The starting design is a 75-residue helical minibinder set against gluconokinase from Sphingomonadaceae.

Target sequence: MSGKIAGHSVAPLAIVVMGVSGSGKSTLGAALAARLDCPFLEGDGFHSAANVAKMREGIALTDADRWPWLDHLGAAMGQAVRQGGVVVAACSALKRAYRERLATATAEPIAFALLDAPLAELARRMGNRPGHYMPPSLLDSQLDTLERPGADEPALTLDSTQGQDRLADAILAWIAQRLAA

Starting design: MDPNDPSLEGIRRFAREVQREYERHGKSPLLLAVLEQVRALAANYDPKSGLLVRQQFRLRRAIFEAVLRQIRAAQ

In silico complex, binder last:
């Protein structure tokens, strides 16, 4: 695990399930946290009152609006890791700068799991969901914003069309590979 | 037996389980890494750190089961 704790064979870890709206990140994140018997943090719940107001009015958040949100979420993740050793969070984390900000605020080892799929797959999934609708322009905008993690980031990219158990297993097996390194 | 028992006896039993699968599956480097982590958890066991020990045990068991499923699926 990146960021080994000095003098310990224990590897504390914050795991962030990331991706665009509709990718399934919250569902996978909650299931993974349940399997690990650790806290799950829904990133959208950490927005300031000002951000929530902007989103209710249909006003797009700027990067400057996001920094307090990422700091708040990161602080909560870091605290959870220090208390119990592991936390899972769901956060879109679409830009490299957001992932870097979150990692700094967490100040504990962190890994990202991107739930990735092409637009056609996401649109098909959203069209098949009862009671849910996402305009294609919103998906396009989020996919255009997405900066996929580089090889230098502690990140895994997953095919979001796979079953939830298989996705959770892939994350855990990837963590094992990092332990073996 | 409770496979999630995080007592020292439970951790040692888990280490033996991982050892058996490691030997069964061609001495997989991934299973070796898990085994080393479980052995360290037992060696550093502190009953006063119950929540931390329980969560560390659950992480390693979840990792072990995921690795084992991956190995079996490839066979």
């Amino acid at each position: 695990m990146s960021g080994k704790i000095a003098g310990h064979s224990v590897a504390p870890l914050a795991i962030v399930v990331m991706g665009v709206s509709g990718s399934g990140k919250s569902t996978l994140g909650a299931a993974l946290a349940a399997r690990l018997d650790c806290p799950f943090l829904e990133g959208d719940g950490f927005h300031s009152a000002a951000n929530v107001a902007k989103m209710r009015e249909g006003i797009a958040l700027t990067d400057a609006d996001r920094w307090p949100w990422l700091d708040h979420l990161g602080a909560a993740m870091g605290q959870a890791v220090r208390q119990g050793g592991v936390v899972v969070a769901a956060c879109s984390a679409l830009k490299r700068a957001y992932r870097e900000r979150l990692a700094t605020a967490t100040a504990e080892p962190i890994a990202f799991a991107l739930l990735d799929a092409p637009l056609a797959e996401l649109a098909r999934r959203m069209g098949n969901r009862p009671g849910h609708y996402m305009p294609p322009s919103l998906l396009d905008s989020q996919l255009d914003t997405l900066e996929r993690p580089g090889a230098d980031e502690p990140a895994l990219t997953l095919d979001s069309t796979q079953g939830q158990d298989r996705l959770a297993d892939a994350i855990l097996a990837w963590i094992a590979q990092r332990l073996a390194a | 037996m409770d496979p999630n028992d995080p007592s020292l006896e439970g951790i040692r039993r888990f280490a033996r389980e991982v050892q058996r699968e490691y030997e069964r599956h061609g001495k997989s480097p991934l299973l070796l890494a898990v085994l080393e982590q479980v052995r360290a958890l037992a060696a550093n066991y502190d009953p006063k750190s119950g929540l931390l020990v329980r969560q560390q045990f659950r992480l390693r068991r979840a990792i072990f089961e995921a690795v084992l499923r991956q190995i079996r699926a490839a066979q």

Every structure and outcome here is computed, and none comes from a binding experiment.

The binder's third helix runs from the target's loops around Gly84 and Asp37 to the target helix carrying Asp169, Leu172 and Ala176. The binder's second helix meets the far end of that target helix, from Ala176 to Ala180. Each change is made to the template, meaning the best binder so far.

## Design 1: p.Ala66Met

Binder Ala66, in the third helix, rests against target Asp169 and Leu172. Methionine here is expected to reduce affinity greatly. It keeps both neighbours and reaches target Ala173, while binder Leu30 loses target Gln177. The longer side chain probably disturbs the fit between the helices.

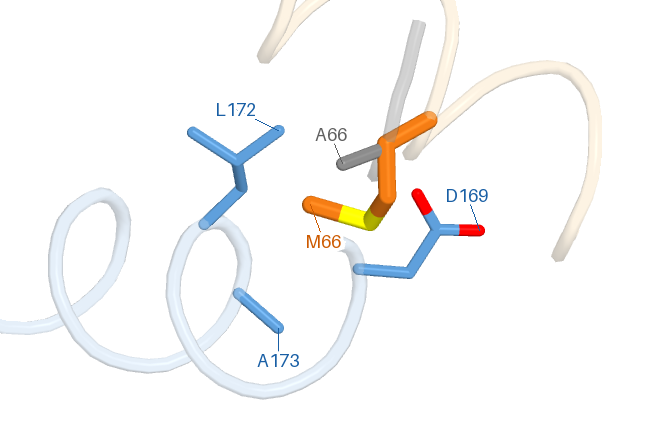
The p.Ala66Met change, with the old side chain gray, the new one orange, and target Asp169, Leu172 and Ala173 blue. Dashes in these pictures mark polar contacts in a single prediction; the text follows the consensus of the predictions, so the two can differ.

## Design 2: p.Arg69Ala

Binder Arg69, in the third helix, forms a salt bridge with target Asp169 but lies near the positive target Arg35. With alanine, predicted affinity is essentially unchanged, and the template stays. Ala69 only grazes Asp169, so losing an attraction and a repulsion together may roughly balance out.

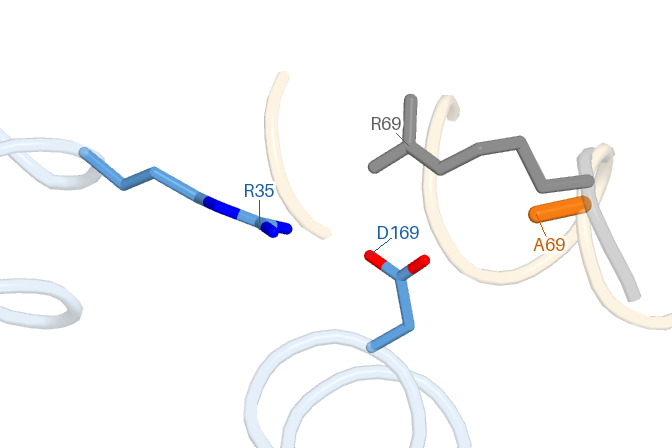
The p.Arg69Ala change beside target Arg35 and Asp169.

## Design 3: p.Leu51Phe

Early in the third helix, binder Leu51 brushes target Gln83 and Gly84. The phenylalanine design is expected to be a weaker binder. The ring makes no closer contact. Binder Val67 gains target Ala173, but binder Ala33 loses target Leu179 and binder Arg58 loses its hydrogen bond to target Arg35, suggesting that the bulk unsettles the interface.

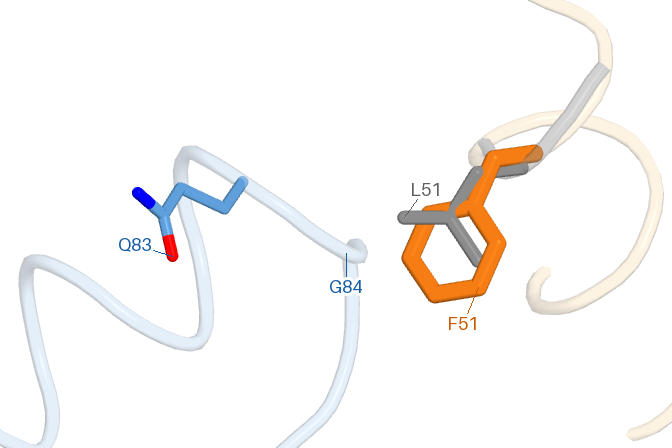
The p.Leu51Phe change beside target Gln83 and Gly84.

## Design 4: p.Lys48Glu

Binder Lys48 sits in a loop and has no lasting contact with the target. Reversing its charge is expected to leave affinity about the same, and the change is not kept. Glutamate finds no partner either, which likely explains the indifference.

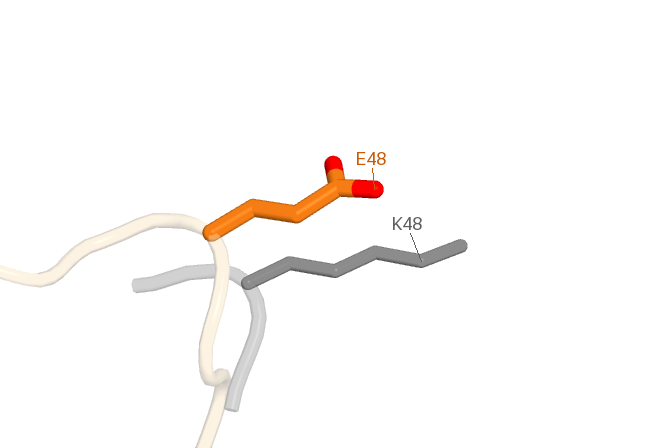
The p.Lys48Glu change, with no target residue near enough to draw.

## Design 5: p.Leu52Ile

Binder Leu52, in the third helix, skims target Gly84 and Gly85. Isoleucine is expected to enhance affinity, and this design becomes the template. Ile52 settles against Gly84. Glycine leaves the backbone exposed, and a side chain branched at its beta carbon may suit that shallow surface.

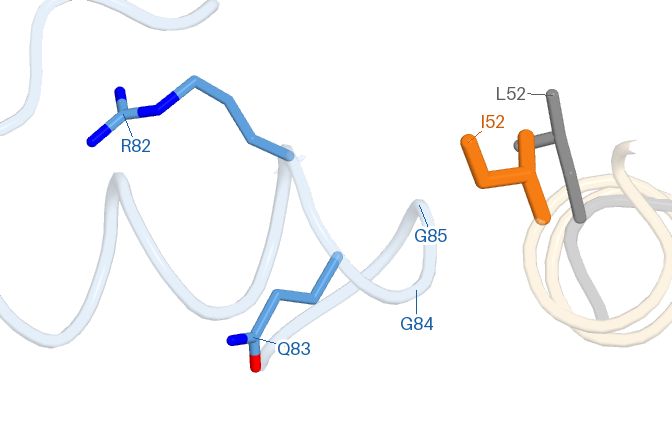
The p.Leu52Ile change beside target Arg82 to Gly85.

## Design 6: p.Leu30Glu

In the second helix, binder Leu30 lies against target Ala176 and Gln177. The glutamate design is expected to be a stronger binder, so Glu30 joins Ile52 in the template. Glu30 keeps the same neighbours, while binder Ile52 and Gln56 gain target Gly85 and binder Gln70 gains target Ala173. The binder may seat better overall, though the local contacts do not show why.

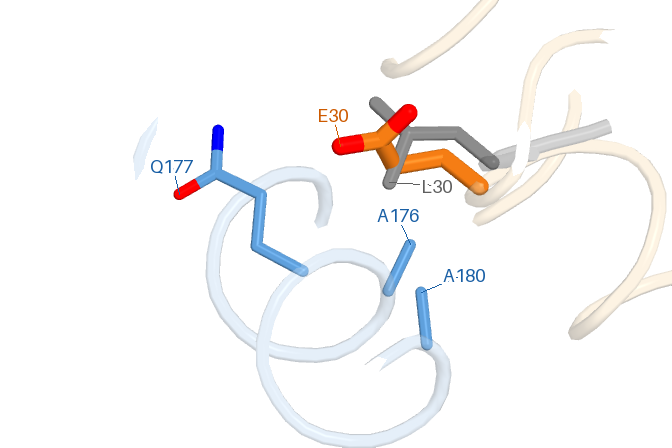
The p.Leu30Glu change beside target Ala176, Gln177 and Ala180.

## Design 7: p.Ile52Leu

Binder Ile52 now covers target Gly84 and Gly85. Going back to leucine is expected to reduce affinity. Leu52 holds only Gly84, and binder Gln55 loses its packing and backbone hydrogen bond with target Val86. The two side chains are isomers, which points to shape as the cause.

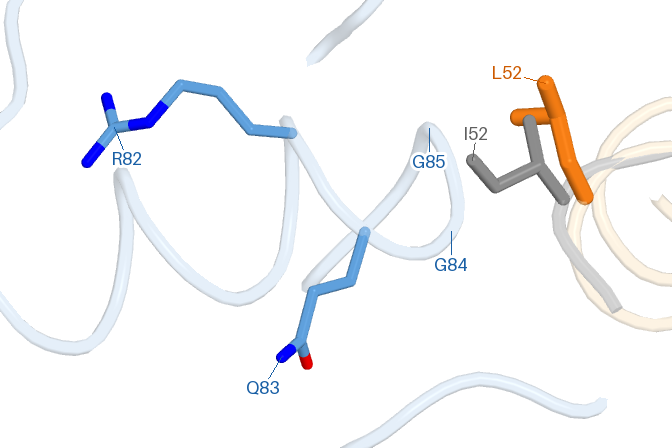
The p.Ile52Leu change beside target Arg82 to Gly85.

## Design 8: p.Ala66Glu

Glutamate replaces the binder methyl group that touches target Asp169 and Leu172. A much weaker binder is expected. Glu66 reaches target Ala173 but brings negative charge close to Asp169, and binder Arg58 loses its salt bridge to target Asp37. Crowding and repulsion probably both contribute.

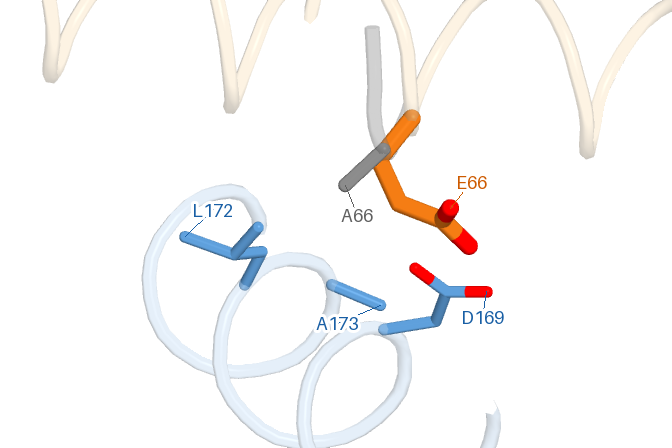
The p.Ala66Glu change beside target Asp169, Leu172 and Ala173.

## Design 9: p.Arg58Gln

Binder Arg58, in the third helix, lies along target Asp37, forms a salt bridge with it, and hydrogen-bonds to the backbone of target Arg35. Glutamine is expected to reduce affinity sharply. The hydrogen bond survives, but the Asp37 contacts vanish and the binder shifts position. The charge pair appears to be an anchor that a shorter, neutral side chain cannot supply.

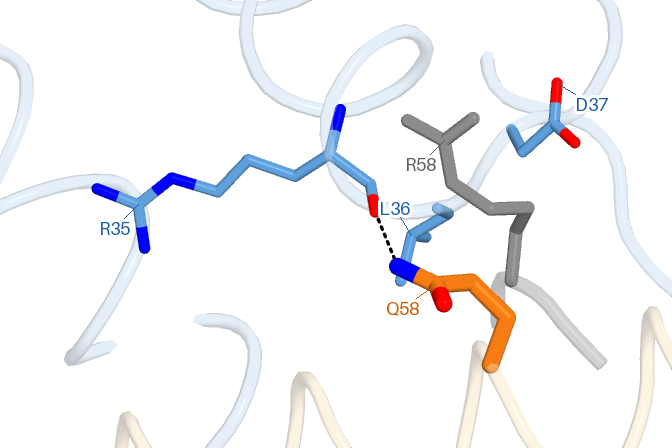
The p.Arg58Gln change beside target Arg35, Leu36 and Asp37.

## Design 10: p.Ala66Asn

This change puts a neutral amide where binder Ala66 meets target Asp169 and Leu172. It is expected to make a far weaker binder. Asn66 adds a hydrogen bond to the Asp169 backbone, yet binder Ile63 loses Leu172 and binder Glu30 loses target Gln177. Even uncharged, the added bulk seems to disrupt packing.

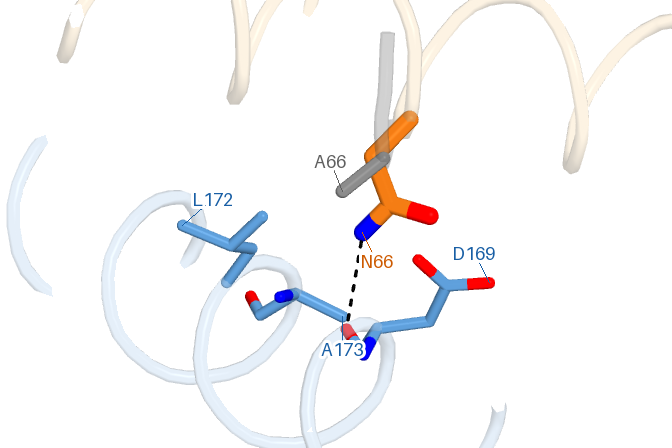
The p.Ala66Asn change beside target Asp169, Leu172 and Ala173.

## Design 11: p.Leu51Pro

In the current template, binder Leu51 sits against target Gly84. Proline is expected to reduce affinity by a wide margin. Pro51 has no consistent target contact, and binder Ile63 parts from target Ile175. Besides removing leucine's packing, the rigid ring may distort the beginning of the helix.

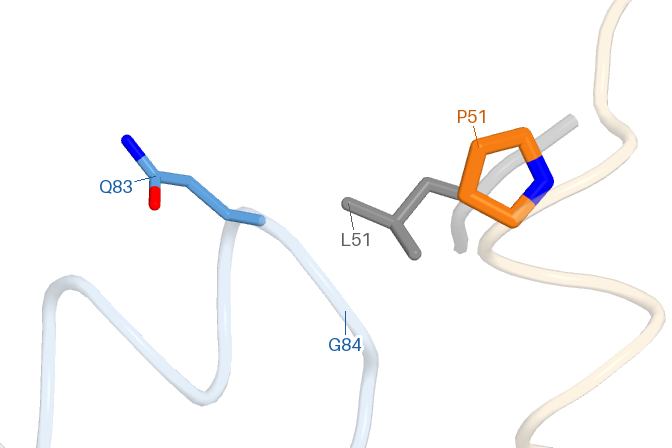
The p.Leu51Pro change beside target Gln83 and Gly84.

## Design 12: p.Gln37Arg

Binder Gln37, in the second helix, touches target Leu179 and hydrogen-bonds to the backbone of target Ser9. With arginine, the design is expected to be a weaker binder. Arg37 retains Leu179 but drops the hydrogen bond, which plausibly depends on glutamine's length and amide group.

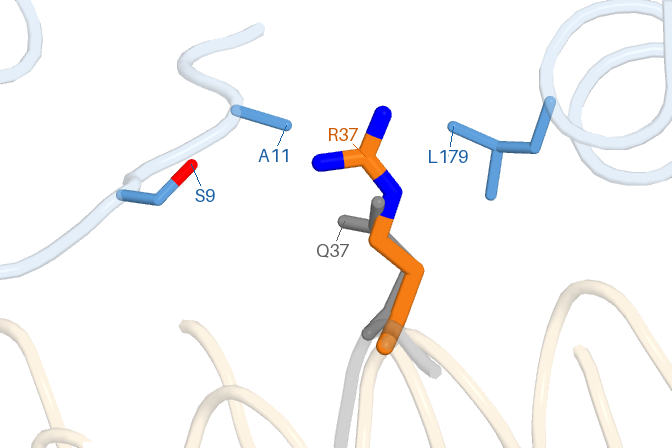
The p.Gln37Arg change beside target Ser9, Ala11 and Leu179.

## Design 13: p.Ala66Asp

Aspartate takes the place of binder Ala66, next to target Asp169 and Leu172. The change is expected to reduce affinity severely. This design cannot be placed reliably on the target, so its contacts are unknown. Repulsion from Asp169 and aspartate's low helix propensity are possible causes.

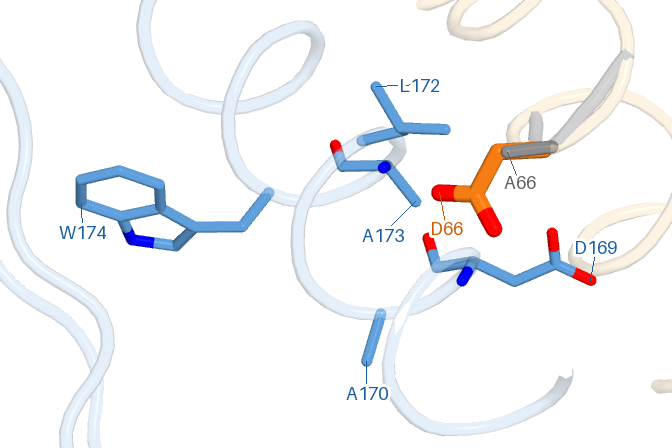
The p.Ala66Asp variant laid onto the template's pose, beside target Asp169, Ala170, Leu172, Ala173 and Trp174.

## Design 14: p.Ile52Thr

Binder Ile52, lying on target Gly84 and Gly85, becomes the smaller, polar threonine. Affinity is expected to hold roughly steady, and the template keeps isoleucine. Thr52 makes only glancing contact with target Arg82 through Gly85. Since threonine is also beta-branched, that shape may matter more than hydrophobic contact.

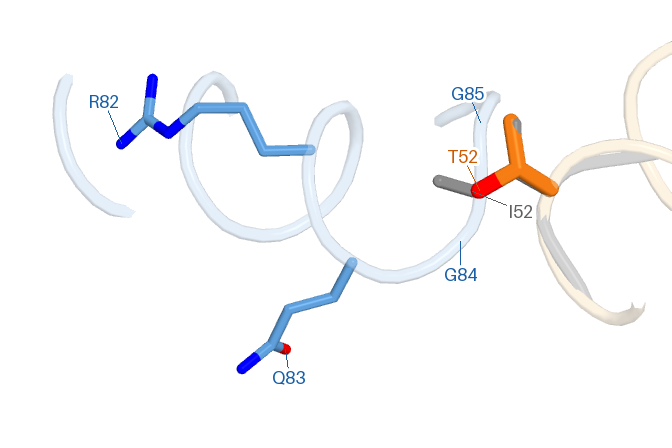
The p.Ile52Thr change beside target Arg82 to Gly85.

## Design 15: p.Arg69Met

Binder Arg69 still pairs with target Asp169, close to target Arg35. Methionine is expected to give a weaker binder. Met69 finds no stable contact, and binder Ile52 and Gln55 lose target Gly85 and Val86, respectively. Alanine is tolerated on the earlier template, so the missing salt bridge alone is an unlikely explanation. A long nonpolar chain without a partner may carry its own cost.

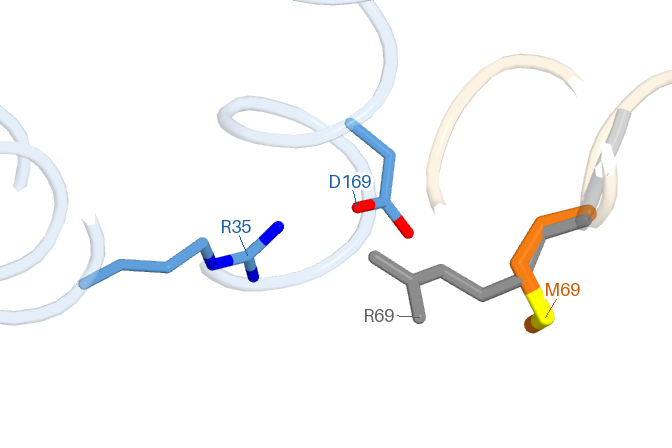
The p.Arg69Met change beside target Arg35 and Asp169.

## Design 16: p.Ala66Pro

Proline enters the third helix where binder Ala66 faces target Asp169 and Leu172. The result is expected to be a much weaker binder. Pro66 keeps both contacts, but binder Leu51 and Ile52 come away from target Gly84. Proline cannot donate a backbone hydrogen bond and may bend the helix.

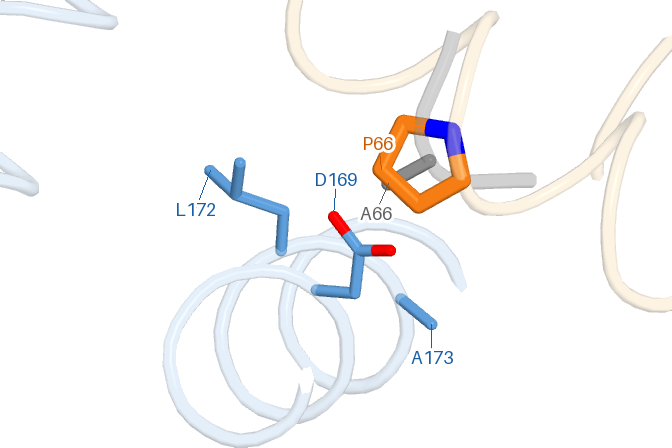
The p.Ala66Pro change beside target Asp169, Leu172 and Ala173.

## Design 17: p.Ala66Ser

Serine adds a hydroxyl to binder Ala66 at its contact with target Asp169 and Leu172. This is expected to reduce affinity greatly. Ser66 keeps both neighbours and hydrogen-bonds to Asp169, while binder Ile52 loses target Gly85 and binder Gln55 loses target Val86. The local contacts do not explain so large an effect, though burying a polar group and weakening the helix could contribute.

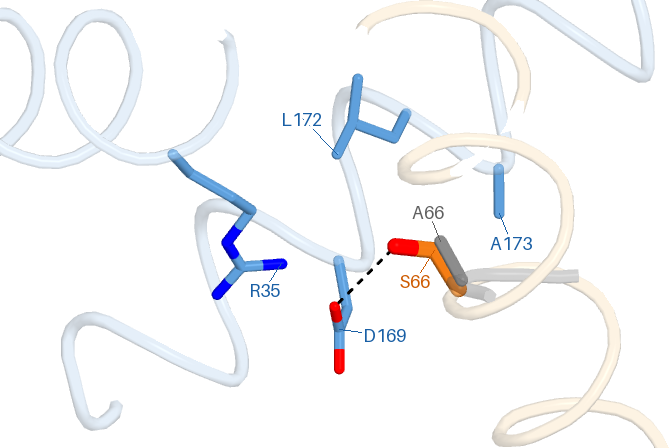
The p.Ala66Ser change beside target Arg35, Asp169, Leu172 and Ala173.

## The resulting binder

Design 6, carrying p.Leu30Glu and p.Leu52Ile, is the best overall. It is expected to be a much stronger binder than the starting design, and its interface is modelled with confidence.

Final sequence: MDPNDPSLEGIRRFAREVQREYERHGKSPELLAVLEQVRALAANYDPKSGLIVRQQFRLRRAIFEAVLRQIRAAQ

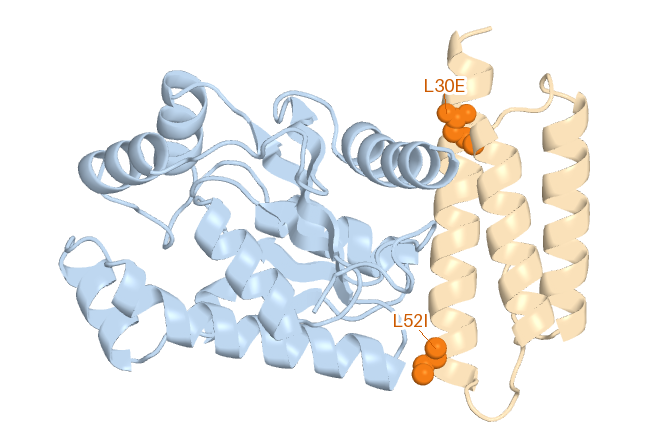
The whole complex, with the target pale blue, the binder pale orange, and binder Glu30 and Ile52 as orange spheres.

The predictions favor a third helix that fits closely against the target, with alanine at binder position 66 facing target Asp169 and Leu172, and arginine at 58 pairing with target Asp37. Binder Leu59 and Ile63 supply nonpolar packing, Gln55 bonds to the target backbone, and Arg54 also pairs with target Asp37, although none of these is varied here.

Beside the target's glycine loop, they favor leucine at binder position 51 and a beta-branched residue, isoleucine or threonine, at 52. On the second helix, they prefer glutamate to leucine at 30 and glutamine to arginine at 37. Binder position 48 tolerates charge reversal, and 69 accepts alanine but fares worse with methionine. The predictions argue against an aromatic ring at 51, and most strongly against proline at 51 or 66, losing the charge pair at 58, and any larger or more polar residue at 66, even one that adds a hydrogen bond.